Designing a nanobody against a FixJ-like response regulator

The target is a FixJ-like domain of a two-component response regulator from Methylobacteriaceae. The site is a largely helical surface with adjoining loops, mixing hydrophobic side chains with charged ones.

The target sequence is MSTPLPSPIYVVDDDPAVLQSLCFLLEGEGHRVEAFGSGACVLAAFPGPEPHYIVVDYVMPAMDGIEVFSRLRALDVRAPVVLMTGDPGVSVRRRAREIGLPLIEKPLAYEPLLAMLATGVVLSPNASP

The starting binder, a 121-residue nanobody, is QVQLVETGGGSVQAGDSLTLSCAASERIDSFDVMGWYRQVPGKEREPVAALKNFLDSTNYADSVEGRFTISRDNAKNTMYLRMSSLKPEDTAVYYCAAARITRLYGVYRYWGQGTQVTVSS

Structure prediction before any mutation:
């Protein structure tokens, strides 16, 4: 019997430099990280094993981070999710709050992200009977 | 009111096949996701198979890949799970599920009542 690997953090961003920076940061903190270049790529992993956390960029071609979140929840993915954005307008903040999606602003996302990982962010509940 | 009703459960022996059906009270192509989940008593439910309409694709849990096939028949308003090469570890209550994403990106999920599948060695 082998010891299971810890659940990874999934990071989703269409910018390879951002992915490399997040992987470097999170791996340096001791996390296992899997990187995805698009919303479609991360959604293709489900149904599947639950990651420890999902970090998703808001502005991405074809499918923004809010759309990714809703589709993850429609797939009954229960992992906590945090949205990263460099320029959140009032509309994005309101909509993220209404669906229970925590939001962190770039470029300071790293310290708040590490704090959320250490303390646990309240998950949006999947529908239950 | 969305209703999902599972049928086709039962007791079989290892190596047998069984097909589950999920009849929906609304058009099956109106959901963003449909799928099958299973639950062993004392454990959390786990996904088995999904029809991901927003990606026009299907996906399976690793433990059932190659043995189970999800499909649908829009004319009969029914989703299916064909289970072959059944193993005792496939014993569980199987649930049909569906989800709809609203224009405001809220999510509604719907569950059937479940059907028991028991696989004897």
């Amino acid at each position: 019997m082998s010891t299971p690997l810890p659940s990874p953090i999934y990071v989703v961003d269409d910018d390879p430099a951002v992915l490399q920076s997040l992987c470097f940061l999170l791996e340096g903190e001791g996390h296992r990280v899997e990187a995805f270049g698009s919303g479609a790529c991360v959604l293709a992993a489900f149904p599947g094993p639950e990651p420890h956390y999902i970090v998703v960029d808001y502005v991405m071609p074809a499918m923004d981070g809010i759309e990714v979140f809703s589709r993850l929840r429609a797939l009954d993915v229960r992992a906590p999710v945090v949205l990263m954005t460099g320029d959140p307008g009032v509309s994005v903040r309101r909509r993220a709050r209404e669906i229970g999606l925590p939001l962190i602003e770039k470029p300071l996302a790293y310290e708040p992200l590490l704090a959320m990982l250490a303390t646990g962010v309240v998950l949006s509940p999947n529908a239950s009977p | 009111q969305v209703q999902l009703v599972e049928t086709g459960g039962g007791s079989v022996q290892a190596g047998d096949s069984l097909t589950l059906s999920c009849a929906a009270s609304e058009r099956i192509d109106s959901f963003d996701v449909m799928g099958w989940y299973r639950q062993v008593p004392g454990k959390e439910r786990e996904p088995v198979a999904a029809l991901k309409n927003f990606l026009d694709s299907t996906n399976y849990a690793d433990s059932v890949e190659g043995r189970f096939t999800i499909s649908r028949d829009n004319a009969k308003n029914t989703m299916y799970l064909r289970m072959s090469s059944l193993k005792p570890e496939d014993t569980a209550v199987y649930y049909c599920a569906a989800a709809r994403i609203t224009r405001l990106y809220g999510v509604y999920r719907y569950w059937g009542q479940g059907t028991q599948v028991t696989v004897s060695s």

We number sequentially along each chain, without an antibody numbering scheme. Every structure and binding effect here is computed, and none is measured.

At the start, the binder's CDR2 lies against the target's A40, L43, P47 and L75, while CDR3 covers the stretch around the target's S70 and A74. Each variant mutates the binder and is compared with the incumbent, the best design so far.

With D29S and I101L in place, predicted binding is far weaker than for the starting design, and no reliable pose emerges. D29 in CDR1 has no stable contact, whereas I101 in CDR3 rests on the target's S70, R71 and A74. Leucine branches differently and may fit poorly there, though we cannot separate the two mutations.

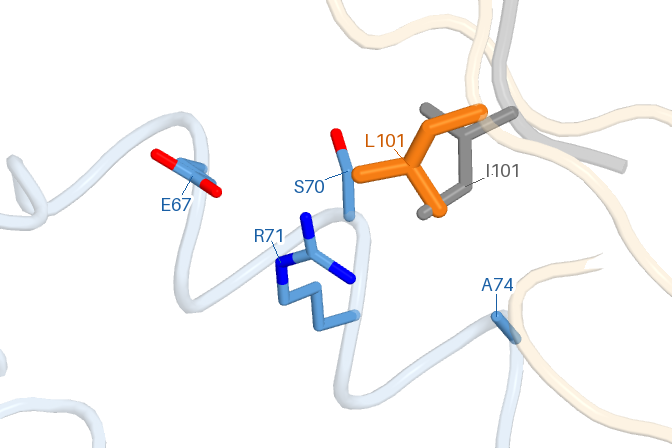
I101L beside target S70, R71 and A74, with the old side chain gray, the new one orange and target residues blue. Dashes in these pictures mark polar contacts in a single prediction; only those that persist from model to model count as bonds in the text.

Predicted affinity after F54R and L55S stands far below the incumbent's, with no trustworthy pose. In CDR2, F54 lies on the target's L43, R71 and L75, and L55 on its A40 and L43. The pair probably strips hydrophobic cover from this patch while bringing a positive charge near the target's R71.

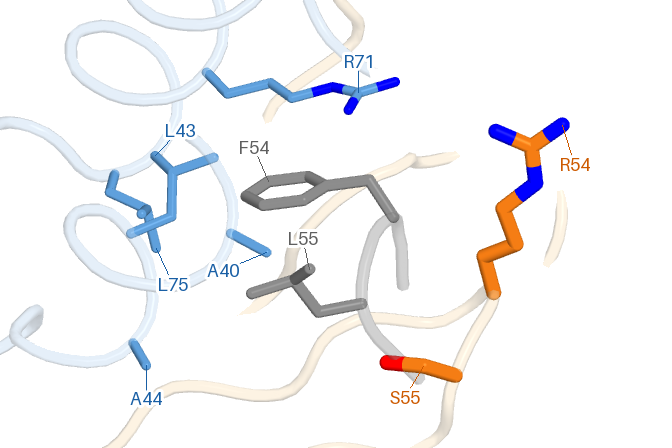
F54R and L55S laid onto the earlier pose, with target A40, L43, R71 and L75.

N59W and T102D together produce tighter modelled binding, and this variant becomes the incumbent. N59 in CDR2 leans on the target's P47; tryptophan keeps that contact and adds a hydrogen bond to the proline's backbone. Position 102 in CDR3 has no stable contact either way. Aromatic rings sit well against proline, so W59 is the likelier contributor, although it is not tested alone.

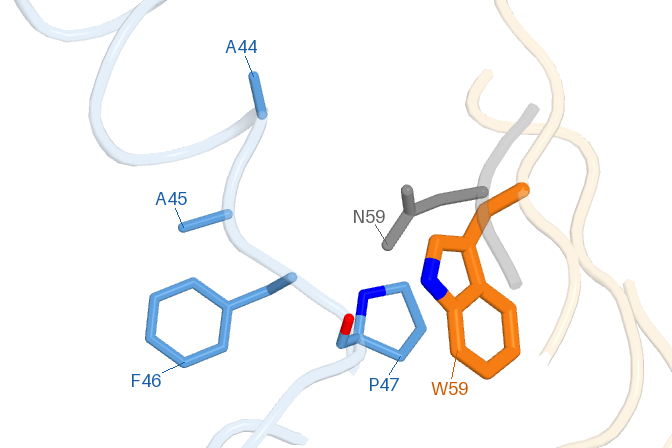
N59W near target F46 and P47.

The variant with K52Q, F54W and W59F is expected to bind far less tightly, and its placement is uncertain. In CDR2, K52 hydrogen-bonds to the backbone of the target's L43 and F46. Glutamine is shorter and neutral, tryptophan may crowd the space F54 fills, and phenylalanine cannot donate W59's hydrogen bond. Any of these could matter.

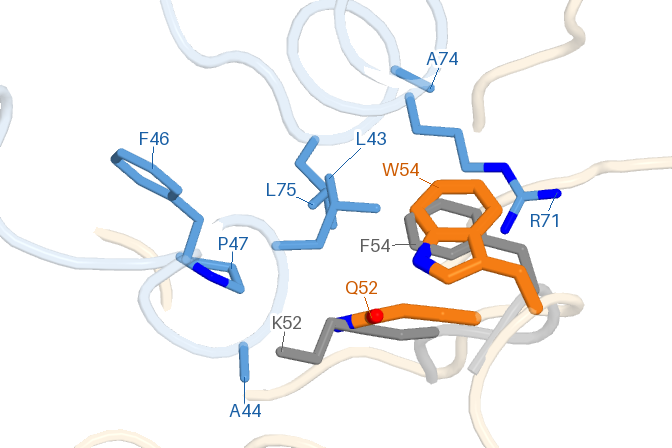
K52Q and F54W near target L43, F46, R71 and L75.

A binder with V33T, K52R and S57G is a much weaker predicted hit, lacking a dependable pose. Threonine adds polarity where V33 in CDR1 meets the target's A74 and L75. Arginine keeps K52's charge but has a broader tip, and S57 in CDR2 has no lasting contact. Keeping that charge is not enough in this combination.

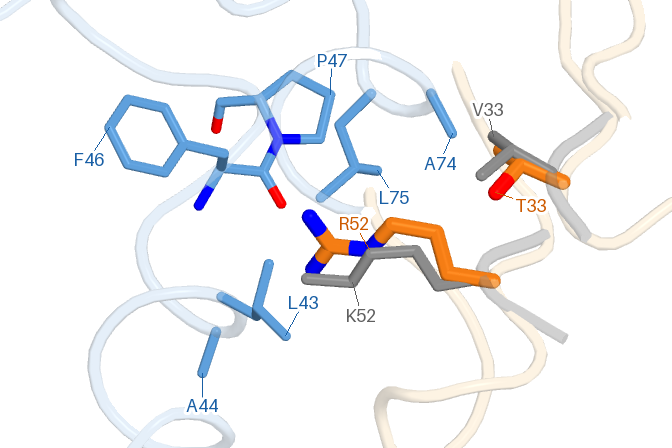
K52R and V33T laid onto the earlier pose, with target L43, F46, A74 and L75.

Following L104F, V107L and R109K, all in CDR3, computed binding is greatly reduced and the pose is unresolved. L104 only grazes the target's E98, but V107 sits on its S70, R73 and A74. R109 forms a salt bridge with the target's D76 and hydrogen-bonds to the backbone of its R73 and A74, an arrangement lysine may struggle to reproduce.

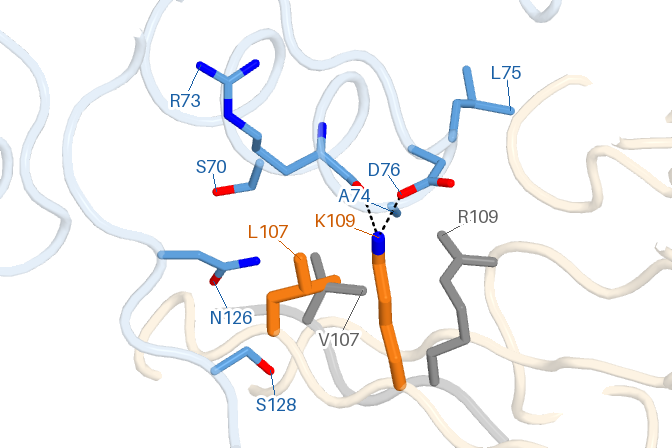
R109K and V107L near target S70, R73, A74 and D76.

With G106K in place, predicted binding is stronger, and we carry it forward. This CDR3 position just brushes the target's I99 before and after, so its own contacts explain little. Elsewhere, the binder's D32 gains a salt bridge to the target's R71, and Y105 gains contact with the target's I66 and E67. Replacing a flexible glycine may help settle the loop.

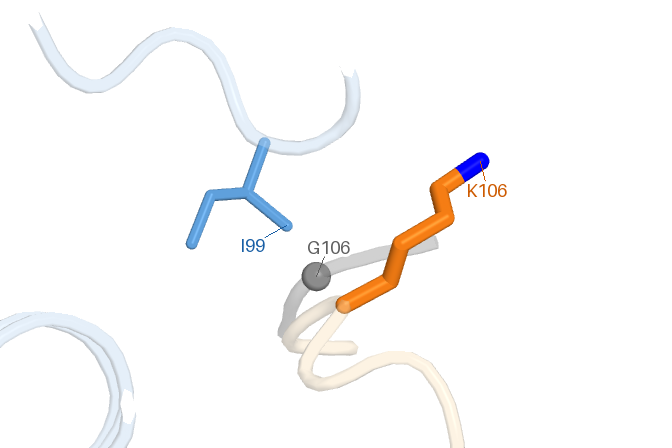
G106K beside target I99.

Computed affinity after V33I and K106H stands below the incumbent's. I33 meets the target's A74 and L75 as valine does, and H106 remains peripheral, skimming the target's E98 and I99. However, the binder's R109 loses its salt bridge to the target's D76. That may account for the decline, but we cannot say which mutation causes it.

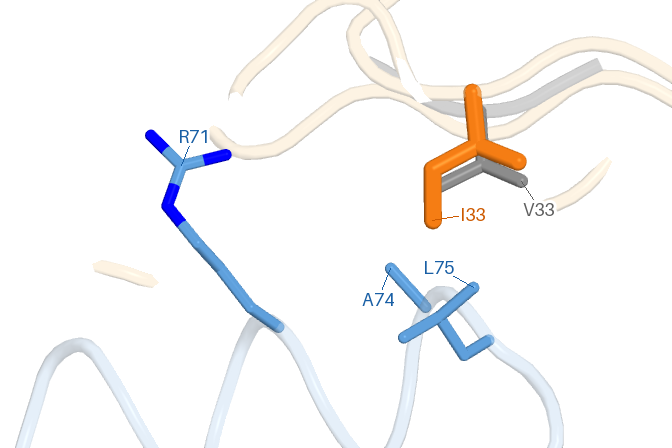
V33I near target A74 and L75.

K52L, Y105G and V107I produce far looser predicted binding, with no credible pose. Leucine cannot make K52's hydrogen bonds, and glycine removes the CDR3 ring that lies against the target's I66, E67, S70 and I99. Isoleucine also adds bulk over the target's A74, so there are several possible causes.

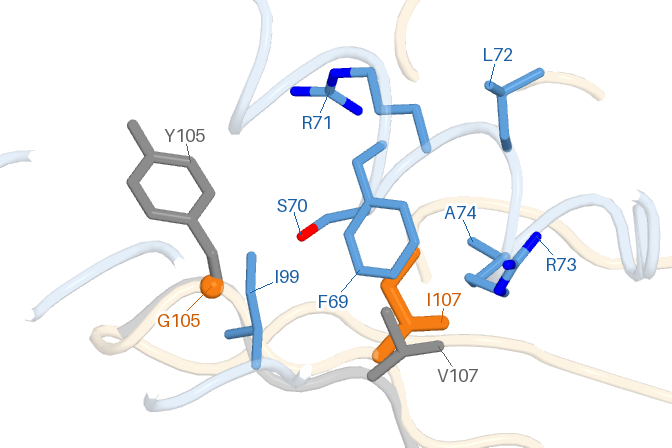
Y105G and V107I laid onto the earlier pose, with target S70, R73, A74 and I99.

The variant with D32E, L104Q and Y105D is expected to bind more tightly, and it takes over as incumbent. E32 in CDR1 keeps the salt bridge to the target's R71, and Q104 stays marginal. D105 retains contact with the target's I66 and I99 and a backbone hydrogen bond to its S70, while adding a salt bridge to its R95. The binder's L55 also reaches the target's A44. The new charge pair is a plausible source of the gain, though these mutations arrive together.

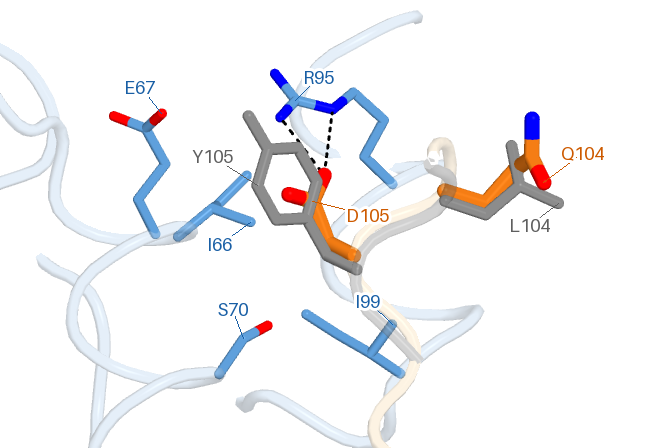
Y105D and L104Q near target I66, S70, R95 and I99.

A binder with I101T is a weaker predicted hit than the incumbent. Isoleucine rests against the target's S70 and R71, while threonine hardly reaches S70. The smaller, more polar side chain apparently leaves this surface uncovered.

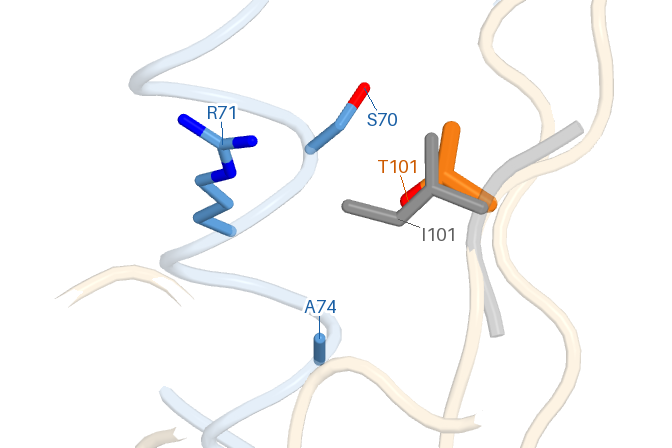
I101T near target S70 and R71.

Following A99L, modelled binding is sharply reduced, and the binder finds no reliable placement. A99 in CDR3 sits directly against the target's A74. Such close approach probably leaves no room for leucine.

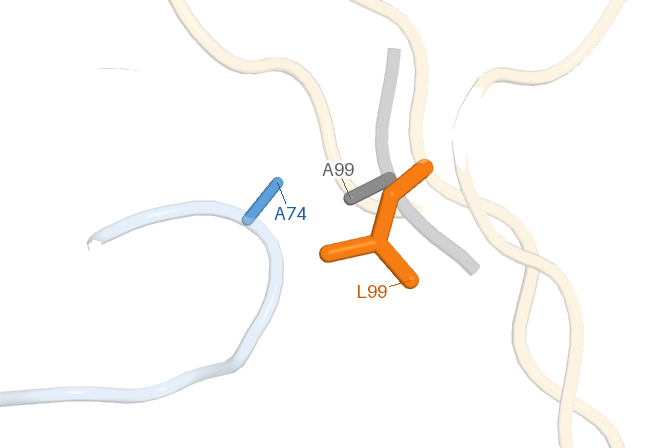
A99L beside target A74.

With K52I in place, predicted binding is weaker. In the incumbent, lysine hydrogen-bonds to the backbone of the target's L43, A44 and F46 and lies along its L75; isoleucine keeps only the L75 contact. The binder's E32 loses its salt bridge, and L55 loses the target's A40 and A44. New hydrogen bonds from the binder's Y37 and R109 do not appear to compensate.

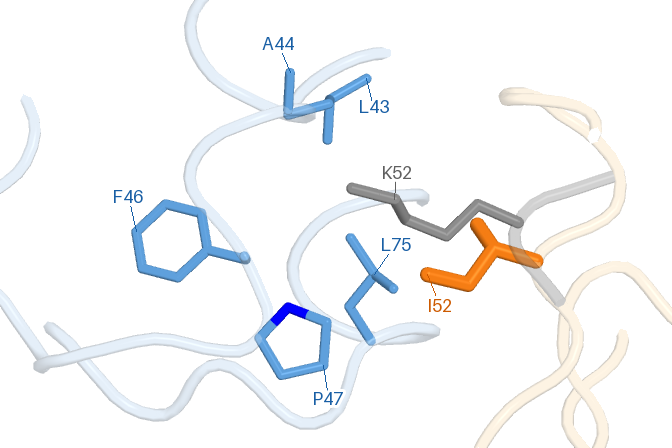
K52I near target L43, A44, F46 and L75.

Predicted affinity after F54Y, I101T and D105P stands far below the incumbent's, without a convincing pose. I101T is already unfavorable alone. Tyrosine adds a hydroxyl at a largely hydrophobic patch, while proline gives up the charge facing the target's R95 and constrains the backbone near its S70. Either may deepen the loss.

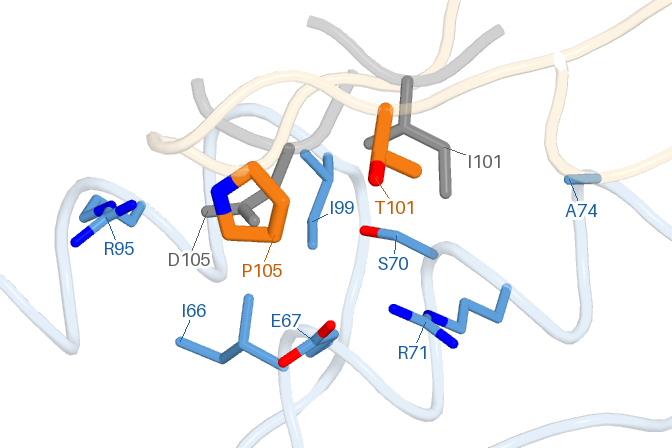
D105P and I101T near target S70, R71 and R95.

L55A and W59N produce much looser computed binding, with the pose left in doubt. Alanine shortens the side chain covering the target's A40, L43 and A44, and asparagine takes the ring away from its P47. The starting design docks with N59, which casts some suspicion on L55A without isolating it.

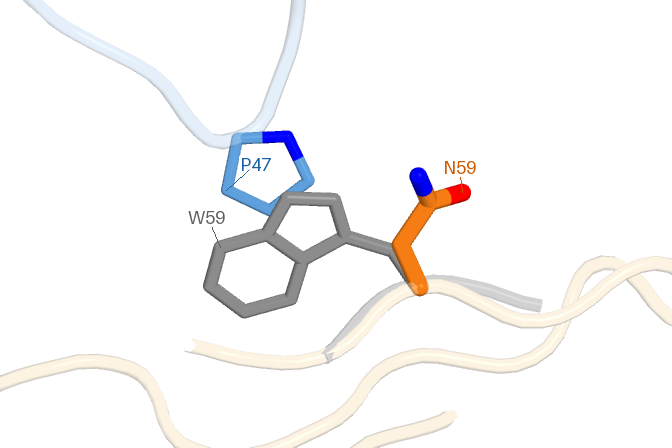
W59N laid onto the earlier pose, beside target P47.

Taken alone, the K52L variant is predicted to bind far less tightly. Leucine makes only glancing contact with the target's F46 and L75, the pose shifts, and the binder's L55 lifts off the target's A40, L43 and A44. Together with K52I, this suggests that lysine's bonds to the target backbone hold CDR2 in position.

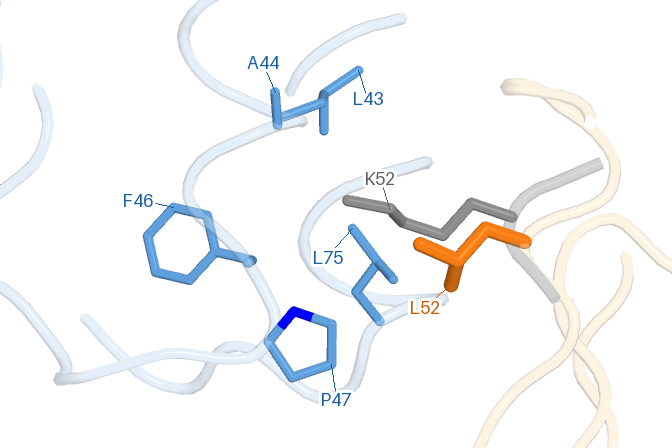
K52L near target L43, A44, F46 and L75.

A binder with F54L, I101L and V107L is a far weaker predicted hit, with no settled pose. All remain hydrophobic, but F54's ring leaves the target's L43 and L75, and the branching changes over its S70. Shape seems to matter here, although no single mutation can be blamed.

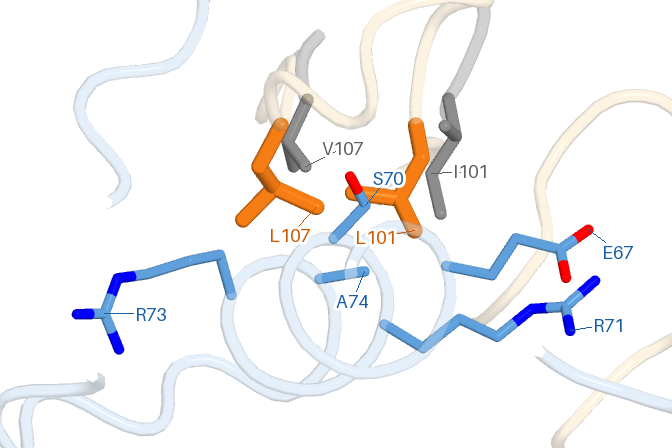
V107L and I101L laid onto the earlier pose, with target S70, R71, R73 and A74.

The best design overall carries D32E, N59W, T102D, L104Q, Y105D and G106K. It has a confidently modelled interface and is predicted to bind far better than the start.

Its sequence is QVQLVETGGGSVQAGDSLTLSCAASERIDSFEVMGWYRQVPGKEREPVAALKNFLDSTWYADSVEGRFTISRDNAKNTMYLRMSSLKPEDTAVYYCAAARIDRQDKVYRYWGQGTQVTVSS

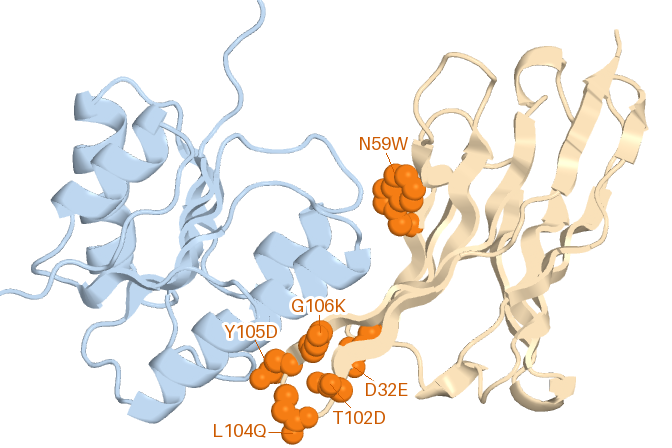
The final complex, with the target pale blue, the binder pale orange and side chains that differ from the start as orange spheres.

So what does this target want? The clearest evidence comes from single mutations, where the predictions favor lysine at binder position 52 to bond with the target backbone, small alanine at 99 against the target's A74, isoleucine at 101 over its S70 and R71, and lysine over glycine at 106.

With less certainty, they favor hydrophobic V33, F54, L55 and V107 in the binder, and W59 against the target's P47. Complementary charges complete the interface: the binder's E32, D105 and R109 pair with the target's R71, R95 and D76, respectively. The predictions argue against aliphatic replacements at 52, bulk at 99 and a small polar residue at 101, and against assuming that similar side chains are interchangeable on this surface.